The target is the PTS system IIA component from Lachnospiraceae.

Target sequence: MVGVLIISHGTLCKGLVDSVSMVAGDIEQSKCISLLPGQEPGEFRETVTKALEALDTGMGVLVLTDLLGGTPFNTIAMLSQEYTVSVITGMNMAMGICTALQREADMSLEELSNLAEAAGHDGIKRLGIQKRGAAE

Starting minibinder sequence: GAAERARIRRNARLLRGRLRTIVVLMKLVQRVIRENRGELSEQVVEGLEAILEDWGATMRSAFEDATAGTDDEEEKAAYRRVYEEVAAEAQ

The predicted pose of the binder on its target:
Amino acid sequence: MVGVLIISHGTLCKGLVDSVSMVAGDIEQSKCISLLPGQEPGEFRETVTKALEALDTGMGVLVLTDLLGGTPFNTIAMLSQEYTVSVITGMNMAMGICTALQREADMSLEELSNLAEAAGHDGIKRLGIQKRGAAE
Amino acid sequence: GAAERARIRRNARLLRGRLRTIVVLMKLVQRVIRENRGELSEQVVEGLEAILEDWGATMRSAFEDATAGTDDEEEKAAYRRVYEEVAAEAQ
Repeated sequence: MVGVLIISHGTLCKGLVDSVSMVAGDIEQSKCISLLPGQEPGEFRETVTKALEALDTGMGVLVLTDLLGGTPFNTIAMLSQEYTVSVITGMNMAMGICTALQREADMSLEELSNLAEAAGHDGIKRLGIQKRGAAE
Repeated sequence: GAAERARIRRNARLLRGRLRTIVVLMKLVQRVIRENRGELSEQVVEGLEAILEDWGATMRSAFEDATAGTDDEEEKAAYRRVYEEVAAEAQ
């Protein structure tokens, strides 16, 4: 089964996993890793590397992360030369819900990545501007 | 052949996964409307209903796009079965 790694500045990844569990249950074969304030980039990289090795069963790892260009993203981008990963930035609840409910044991990294990316976009909606006193 | 059947099955699985995820999101919004009907303004309710309609349109568009990508009638039937099954779940 494709592994799932969720990484972020601070505890955003932990909050995402907690929130997803309330709506959709746990994400099996997953880990979340927070970049802590003041943490050395090398220490963070080592922690991420160990997680990738633990999560990769030979089918690769889907990585959900918060911000394109941030340290979590840059770490994965550098590691992608040595590990089979797919990375989606701007992670949201819909991506997490999708990975919790729709991931199948024989689903490829490309298939899961396509589903999660589509879910992320599908889940973004705007309730229009509401005007005070318009109801009558 | 076997390769063709495997590809159709994979594509149908991708369609189903996307549509079912949308249905999960729709159910959450339907619950908001149901549980808060007397407390939400008409404008808010209309906005939420428009979001539900937009998700319905997305499901149909995803089905139509999958169907347009093939001339194989068995493949089209597989996608239609998925769409109808999942659309029924949204009700």

All structures and changes in binding described here are computed predictions, not measurements.

## Variant 1

The binder receives three mutations: arginine 13 to lysine, leucine 14 to lysine and leucine 28 to tyrosine. In the parent, here the starting design, Arg13 forms salt bridges with target Glu104, Asp106 and Glu111. Leu14 rests on target Glu111 and Leu115, and Leu28 grazes target Val23.

Predicted affinity is far lower, and the parent stays. The variant cannot be placed reliably on the target, so its contacts are unknown. Lysine may be unable to bridge three carboxylates as arginine's broad guanidinium group does.

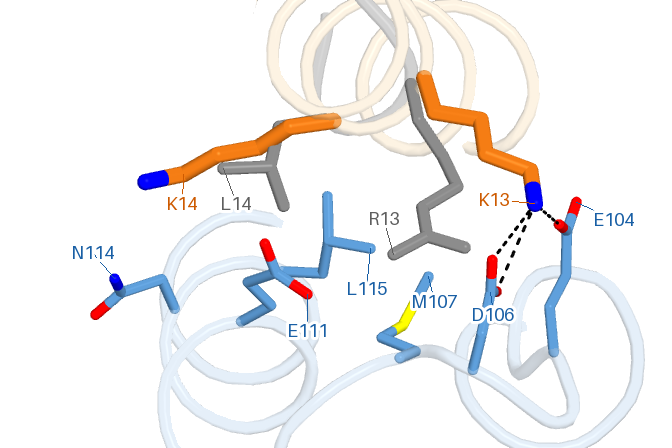
Arginine 13 to lysine and leucine 14 to lysine near target Glu104, Asp106, Glu111 and Leu115, with old side chains gray, new ones orange and target residues blue. Throughout, dashed lines are the polar contacts of just the one model drawn; the description keeps to bonds found in a majority of the models.

## Variant 2

This variant changes leucine 25 to phenylalanine and aspartate 54 to glutamine. Leu25 only just reaches target Ala94, Ile97 and Gly123, while Asp54 forms a salt bridge with target Lys125.

It is predicted to bind better and becomes the parent. Phe25 sits against target Ala94, Ile97, Asp122 and Gly123, and Gln54 hydrogen-bonds to Lys125, although binder Val44 loses a backbone hydrogen bond to target Gln130. The ring plausibly fills space that leucine leaves empty, but either mutation could contribute.

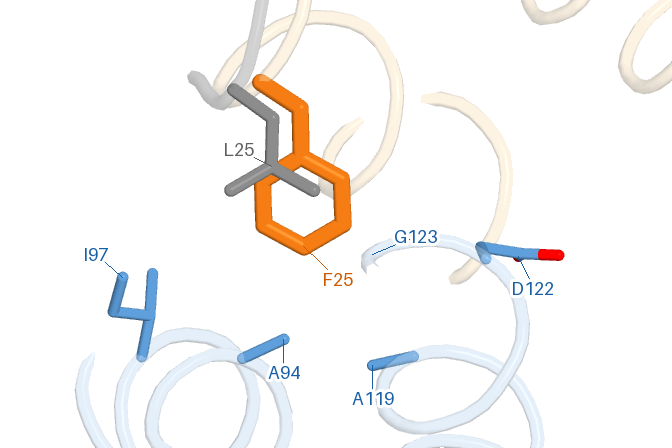
Leucine 25 to phenylalanine beside target Ala94, Ile97, Asp122 and Gly123.

## Variant 3

The mutations are arginine 18 to asparagine and valine 24 to isoleucine. Arg18 lies across target Ala118 and pairs with target Asp122; Val24 contacts target Leu101.

The result is a much poorer predicted binder and is dropped. Ile24 still meets Leu101, but Asn18 rests on target Leu115 and makes no salt bridge. Binder residues 10, 13 and 14 also lose packing, while binder Thr21 gains target Ala119. Losing the charge pair may let the first helix shift.

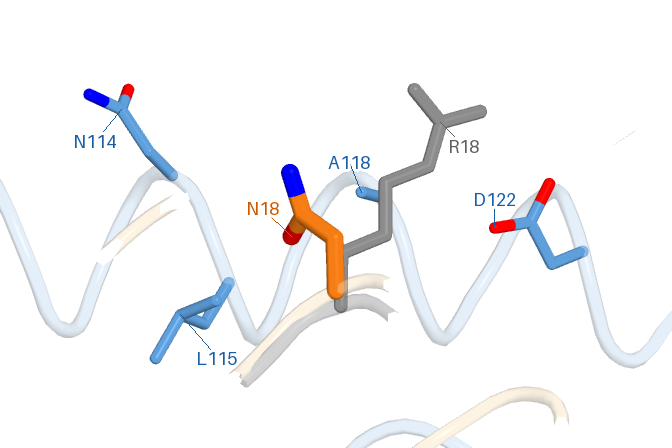
Arginine 18 to asparagine near target Leu115, Ala118 and Asp122.

## Variant 4

Next come arginine 20 to lysine and threonine 67 to serine. Arg20 brushes target Gln102, and Thr67 has no lasting contact with the target.

Predicted affinity is essentially unchanged, and the parent is retained. Lys20 brushes Gln102 too, and Ser67 stays out of contact. Conservative changes at such peripheral sites probably disturb little.

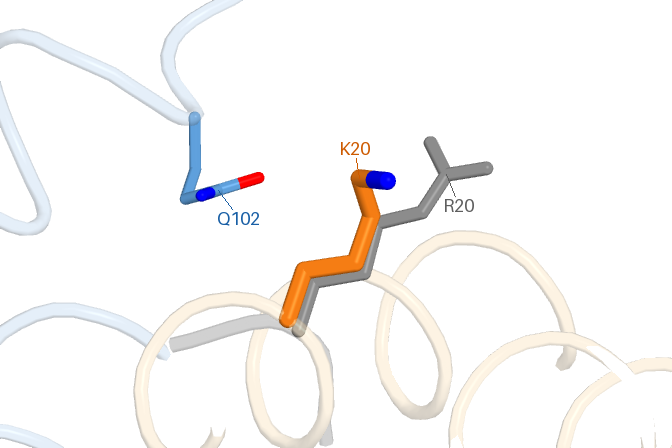
Arginine 20 to lysine beside target Gln102.

## Variant 5

Valine 24 to alanine is paired with glutamine 43 to leucine. Val24 leans on target Leu101, and Gln43 on target Gln130.

This variant is predicted to bind far worse and is set aside. Leu43 keeps the Gln130 contact, whereas Ala24 hardly reaches Leu101. Lost hydrophobic packing is a likely cost, though removing the amide at position 43 may also matter.

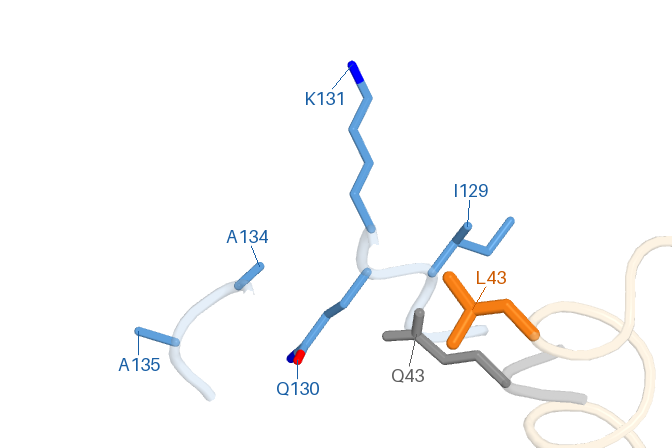
Glutamine 43 to leucine near target Ile129, Gln130 and Lys131.

## Variant 6

The changes are alanine 2 to glycine, arginine 31 to glutamate and glutamate 89 to methionine. None of the old residues consistently touches the target.

Predicted affinity is higher, so all three mutations pass into the parent. The new residues make no steady contact either, leaving the gain unexplained.

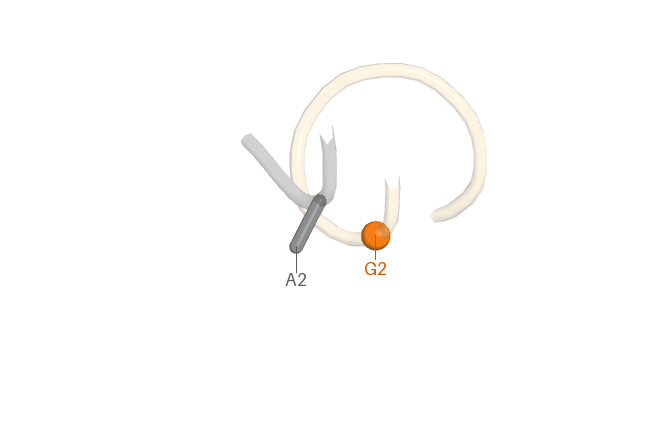
Alanine 2 to glycine, with no target residue near enough to draw.

## Variant 7

This variant carries arginine 10 to lysine and arginine 18 to histidine. Arg10 lies against target Glu111, and Arg18 engages target Ala118 and Asp122.

Predicted binding is much worse, and neither mutation is kept. Lys10 still meets Glu111 and His18 still meets Ala118, but the salt bridge to Asp122 becomes a hydrogen bond. As with asparagine, a shorter, largely neutral side chain seems a poor partner for this carboxylate.

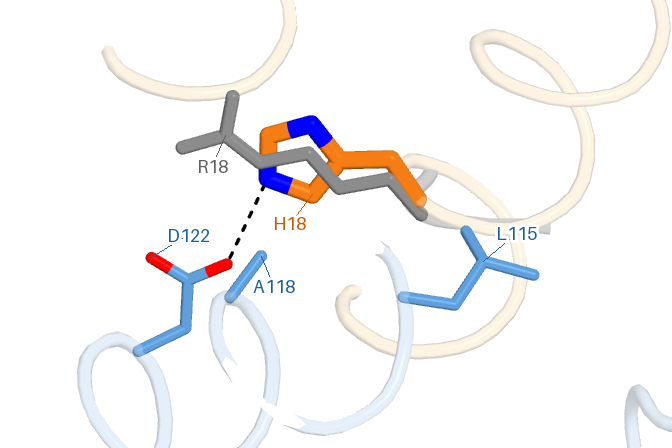
Arginine 18 to histidine with target Leu115, Ala118 and Asp122.

## Variant 8

Phenylalanine 25 to tryptophan comes with valine 44 to alanine. Phe25 occupies the patch around target Ala94 and Ile97, and Val44 touches target Gln130.

The parent stays, as predicted affinity falls sharply. Trp25 gains target Ala119 but loses Ile97, binder Thr21 leaves target Cys98, and Ala44 has no stable contact. The indole may be too bulky for the patch, while alanine appears too short to reach Gln130.

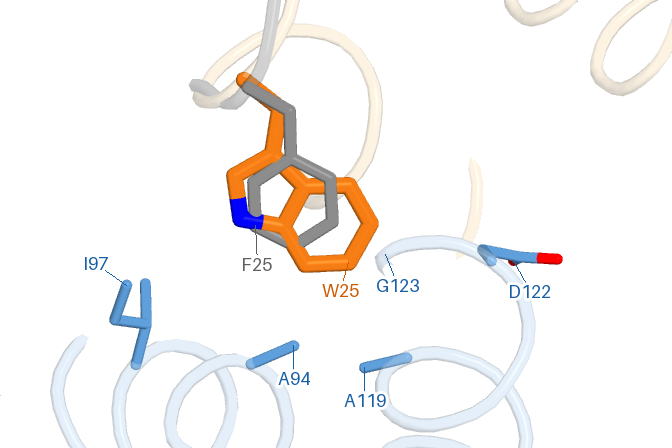
Phenylalanine 25 to tryptophan among target Ala94, Ile97 and Ala119.

## Variant 9

Here the mutations are arginine 10 to glycine and arginine 20 to aspartate. Arg10 contacts target Glu111, and Arg20 skims target Gln102.

The variant is a far poorer predicted binder and is discarded. Gly10 scarcely reaches Glu111, and Asp20 remains marginal at Gln102. Glycine may loosen the helix, and the shift toward negative charge probably suits this acidic surface poorly.

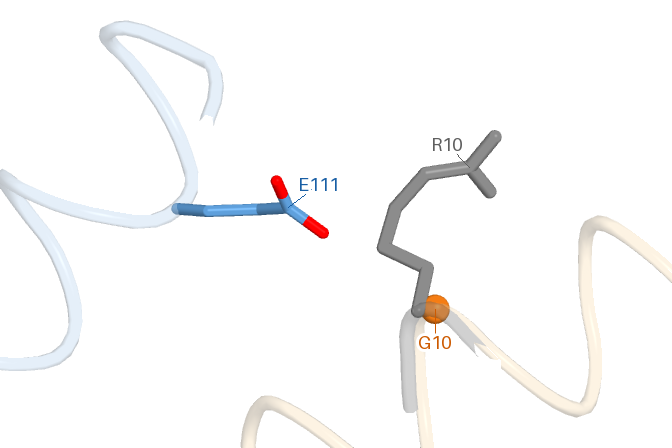
Arginine 10 to glycine opposite target Glu111.

## Variant 10

This variant combines threonine 21 to methionine, glutamine 54 to tryptophan and tryptophan 55 to aspartate. Thr21 sits on target Cys98, and Gln54 hydrogen-bonds to target Lys125. Trp55 lies along that lysine and hydrogen-bonds to the backbone of target Asp122.

Predicted affinity is much lower, so the parent stands. Met21 adds target Ile97, Gln102 and Ala119, while Trp54 rests on Lys125 and Asp55 forms a salt bridge with it. However, both hydrogen bonds disappear, and binder Val24 and Val44 lose their packing. The new contacts apparently cannot repay those losses.

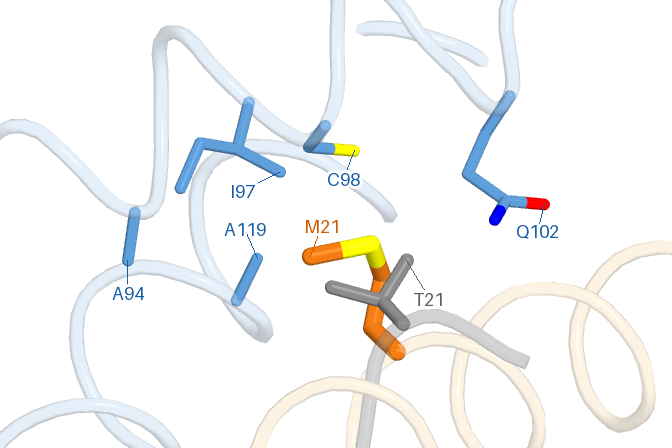
Threonine 21 to methionine near target Ile97, Cys98, Gln102 and Ala119.

## Variant 11

Arginine 13 to lysine is now joined by phenylalanine 25 to tyrosine. Arg13 bridges target Glu104, Asp106 and Glu111, and Phe25 covers target Ala94, Ile97, Asp122 and Gly123.

The pair is predicted to bind far worse and is dropped. No dependable bound arrangement emerges. This happens in both variants with Lys13, which suggests a need for arginine without isolating it.

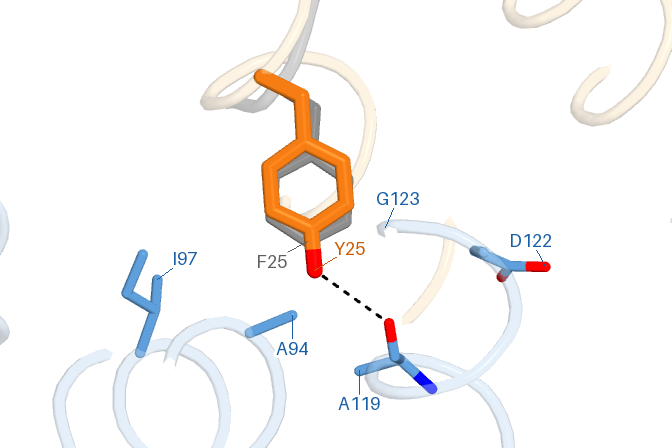
Phenylalanine 25 to tyrosine with target Ala94, Ile97, Asp122 and Gly123.

## Variant 12

The mutations are leucine 14 to tyrosine and glutamate 42 to tyrosine. Leu14 touches target Glu111 and Leu115; Glu42 has no regular partner on the target.

This is a better predicted binder and the new parent. Tyr14 lies against target Asn114 and Leu115, while Tyr42 makes no lasting contact. The ring at position 14 may cover this helical surface better, though an effect of removing the charge at 42 cannot be excluded.

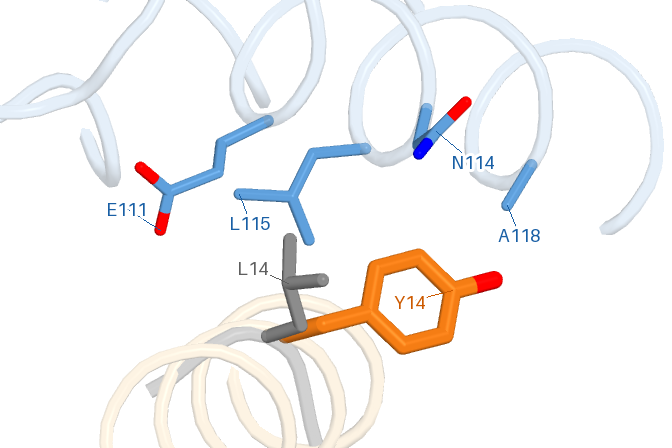
Leucine 14 to tyrosine beside target Glu111, Asn114 and Leu115.

## Variant 13

Tyrosine 14 to aspartate accompanies glutamine 43 to serine. Tyr14 covers target Asn114 and Leu115, and Gln43 now only grazes target Gln130 and Lys131.

Predicted affinity drops steeply, and the parent remains. Ser43 gains a hydrogen bond to Gln130, but Asp14 gives up the ring's packing and brings a negative charge close to target Glu111. Repulsion and lost packing probably outweigh the new bond.

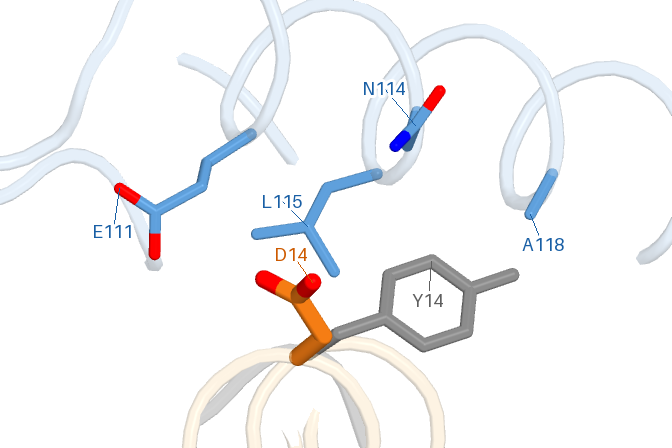
Tyrosine 14 to aspartate near target Glu111, Asn114 and Leu115.

## Variant 14

This variant has arginine 10 to methionine, glycine 17 to phenylalanine and serine 41 to methionine. Arg10 meets target Glu111, Gly17 lightly touches target Gln102 and Leu115, and Ser41, in a loop, skims target Gln130.

It is predicted to bind much worse and is not kept. Met10 retains Glu111, Met41 loses contact, and Phe17 presses against target Gln102, Glu104, Met107 and Leu115. Binder Leu28 gains packing with target Val23, but binder Arg13 loses Met107 and its Glu104 salt bridge, and Phe25 loses target Ile97. The added ring may crowd out its neighbor Arg13.

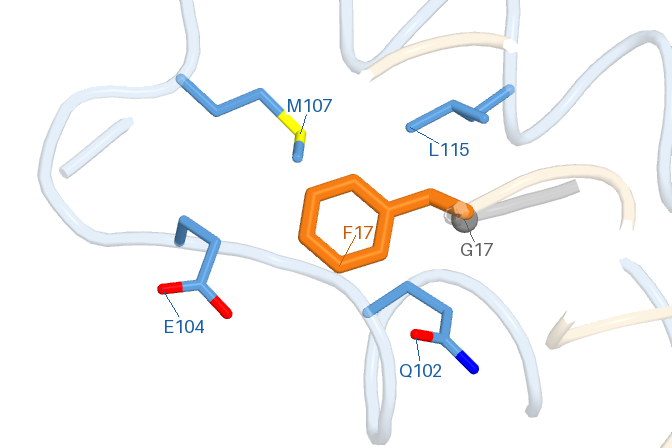
Glycine 17 to phenylalanine among target Gln102, Glu104, Met107 and Leu115.

## Variant 15

The changes are threonine 21 to serine and leucine 28 to arginine. Thr21 rests on target Cys98, and Leu28 just reaches target Val23.

With far lower predicted affinity, the variant is set aside. Arg28 contacts Val23 and hydrogen-bonds to its backbone, yet Ser21 only brushes Cys98, and binder Phe25 loses target Ile97. Taken with the methionine variant, this hints that threonine's size suits position 21.

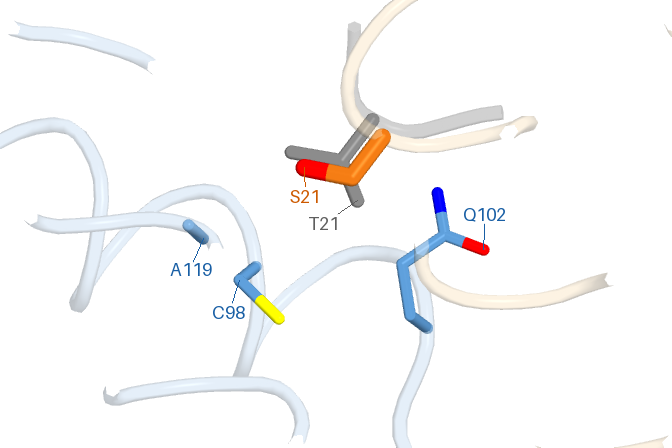
Threonine 21 to serine near target Cys98, Gln102 and Ala119.

## Variant 16

Arginine 20 to glutamate is combined with phenylalanine 25 to tyrosine. Arg20 grazes target Gln102, while Phe25 sits in the patch containing target Ile97.

Predicted binding is far worse, leaving the parent in place. Glu20 still grazes Gln102. Tyr25 hydrogen-bonds to the backbone of target Ala119 but loses Ile97, and binder Thr21 and Val24 lose their packing with target Cys98 and Leu101. Accommodating the hydroxyl may displace the helix.

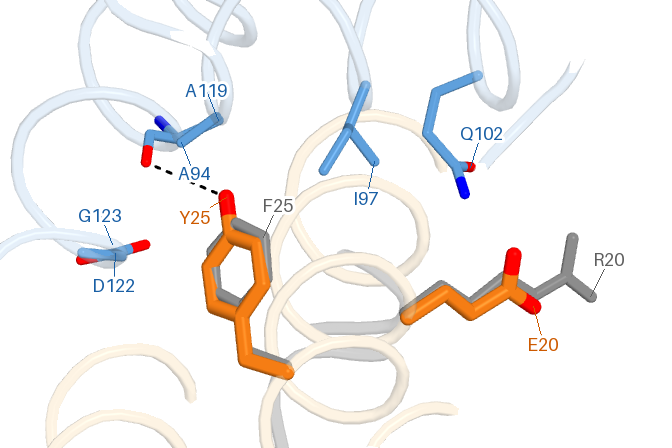
Phenylalanine 25 to tyrosine and arginine 20 to glutamate with target Ile97, Gln102 and Ala119.

## Variant 17

Phenylalanine 25 to tyrosine appears here with glutamine 43 to aspartate. Phe25 contacts the same target patch, and Gln43 skims target Gln130 and Lys131.

This too is a much poorer predicted binder and is discarded. Asp43 makes only glancing contacts, and binder Arg13 adds packing with target Glu104. Tyr25 again trades target Ile97 for the Ala119 hydrogen bond, and Thr21 again loses target Cys98. The recurrence with a different partner mutation points toward the hydroxyl.

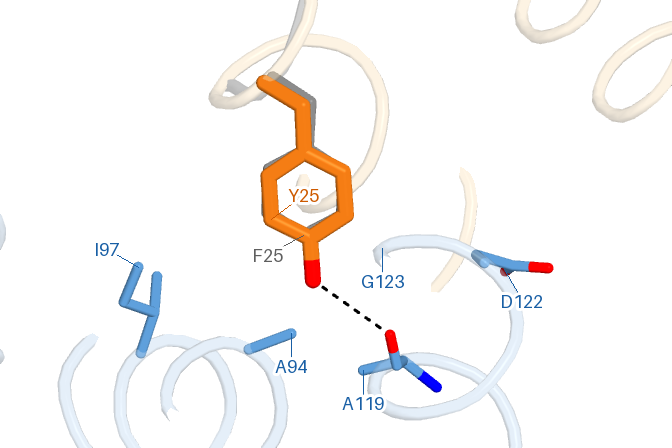
Phenylalanine 25 to tyrosine beside target Ala94, Ile97 and Ala119.

## Variant 18

The mutations are tyrosine 14 to threonine and valine 44 to tyrosine. Tyr14 spans target Asn114 and Leu115, and Val44 meets target Gln130.

Predicted affinity is much lower, and the parent is retained. Thr14 keeps only Leu115, while Tyr44 contacts target Leu127 instead of Gln130. Threonine's smaller surface and weaker helix preference could be responsible, as could the added bulk at 44.

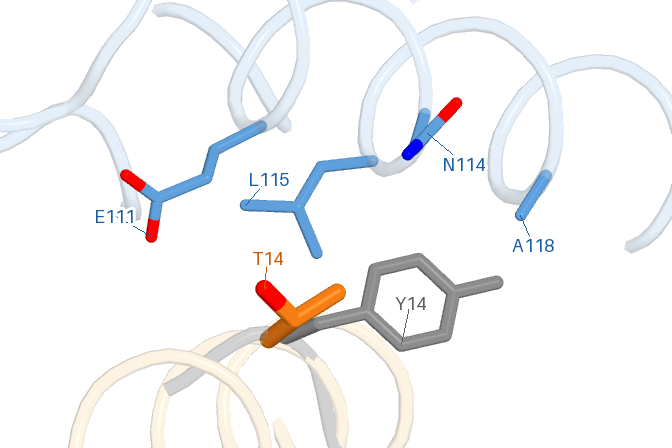
Tyrosine 14 to threonine near target Asn114 and Leu115.

## What the predictions favor

The best design is variant 12, which is predicted to bind far better than the start. It carries Gly2, Tyr14, Phe25, Glu31, Tyr42, Gln54 and Met89 as its new residues.

Final sequence: GGAERARIRRNARYLRGRLRTIVVFMKLVQEVIRENRGELSYQVVEGLEAILEQWGATMRSAFEDATAGTDDEEEKAAYRRVYEEVAAMAQ

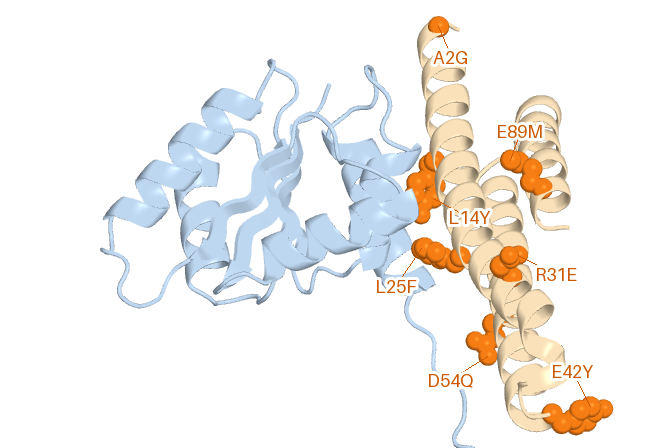
The final complex, with the target pale blue, the binder pale orange and side chains that differ from the start as orange spheres.

Because every variant combines mutations, preferences at single positions are inferences. On the binder's first helix, the predictions favor arginines facing the target's acids: Arg10 at Glu111, Arg13 among Glu104, Asp106 and Glu111, and Arg18 at Asp122. They also favor closely sized packing groups: Tyr14 on target Asn114 and Leu115, Thr21 on target Cys98, Val24 on target Leu101, and the plain ring of Phe25 against target Ala94 and Ile97.

On the second helix, the favored design places aliphatic Val44, Leu48 and Ile51 along target Gln130, Leu127 and Lys125. Binder Gln54 hydrogen-bonds to that lysine, and Trp55 to the backbone of target Asp122.

The predictions argue against replacing the three arginines, putting a small or charged residue at 14, shrinking 21, 24 or 44, adding bulk at 17, 21 or 44, and using tyrosine or tryptophan at 25. They favor added contact that leaves the first helix's salt bridges and its packing around target Ile97, Cys98 and Leu101 intact.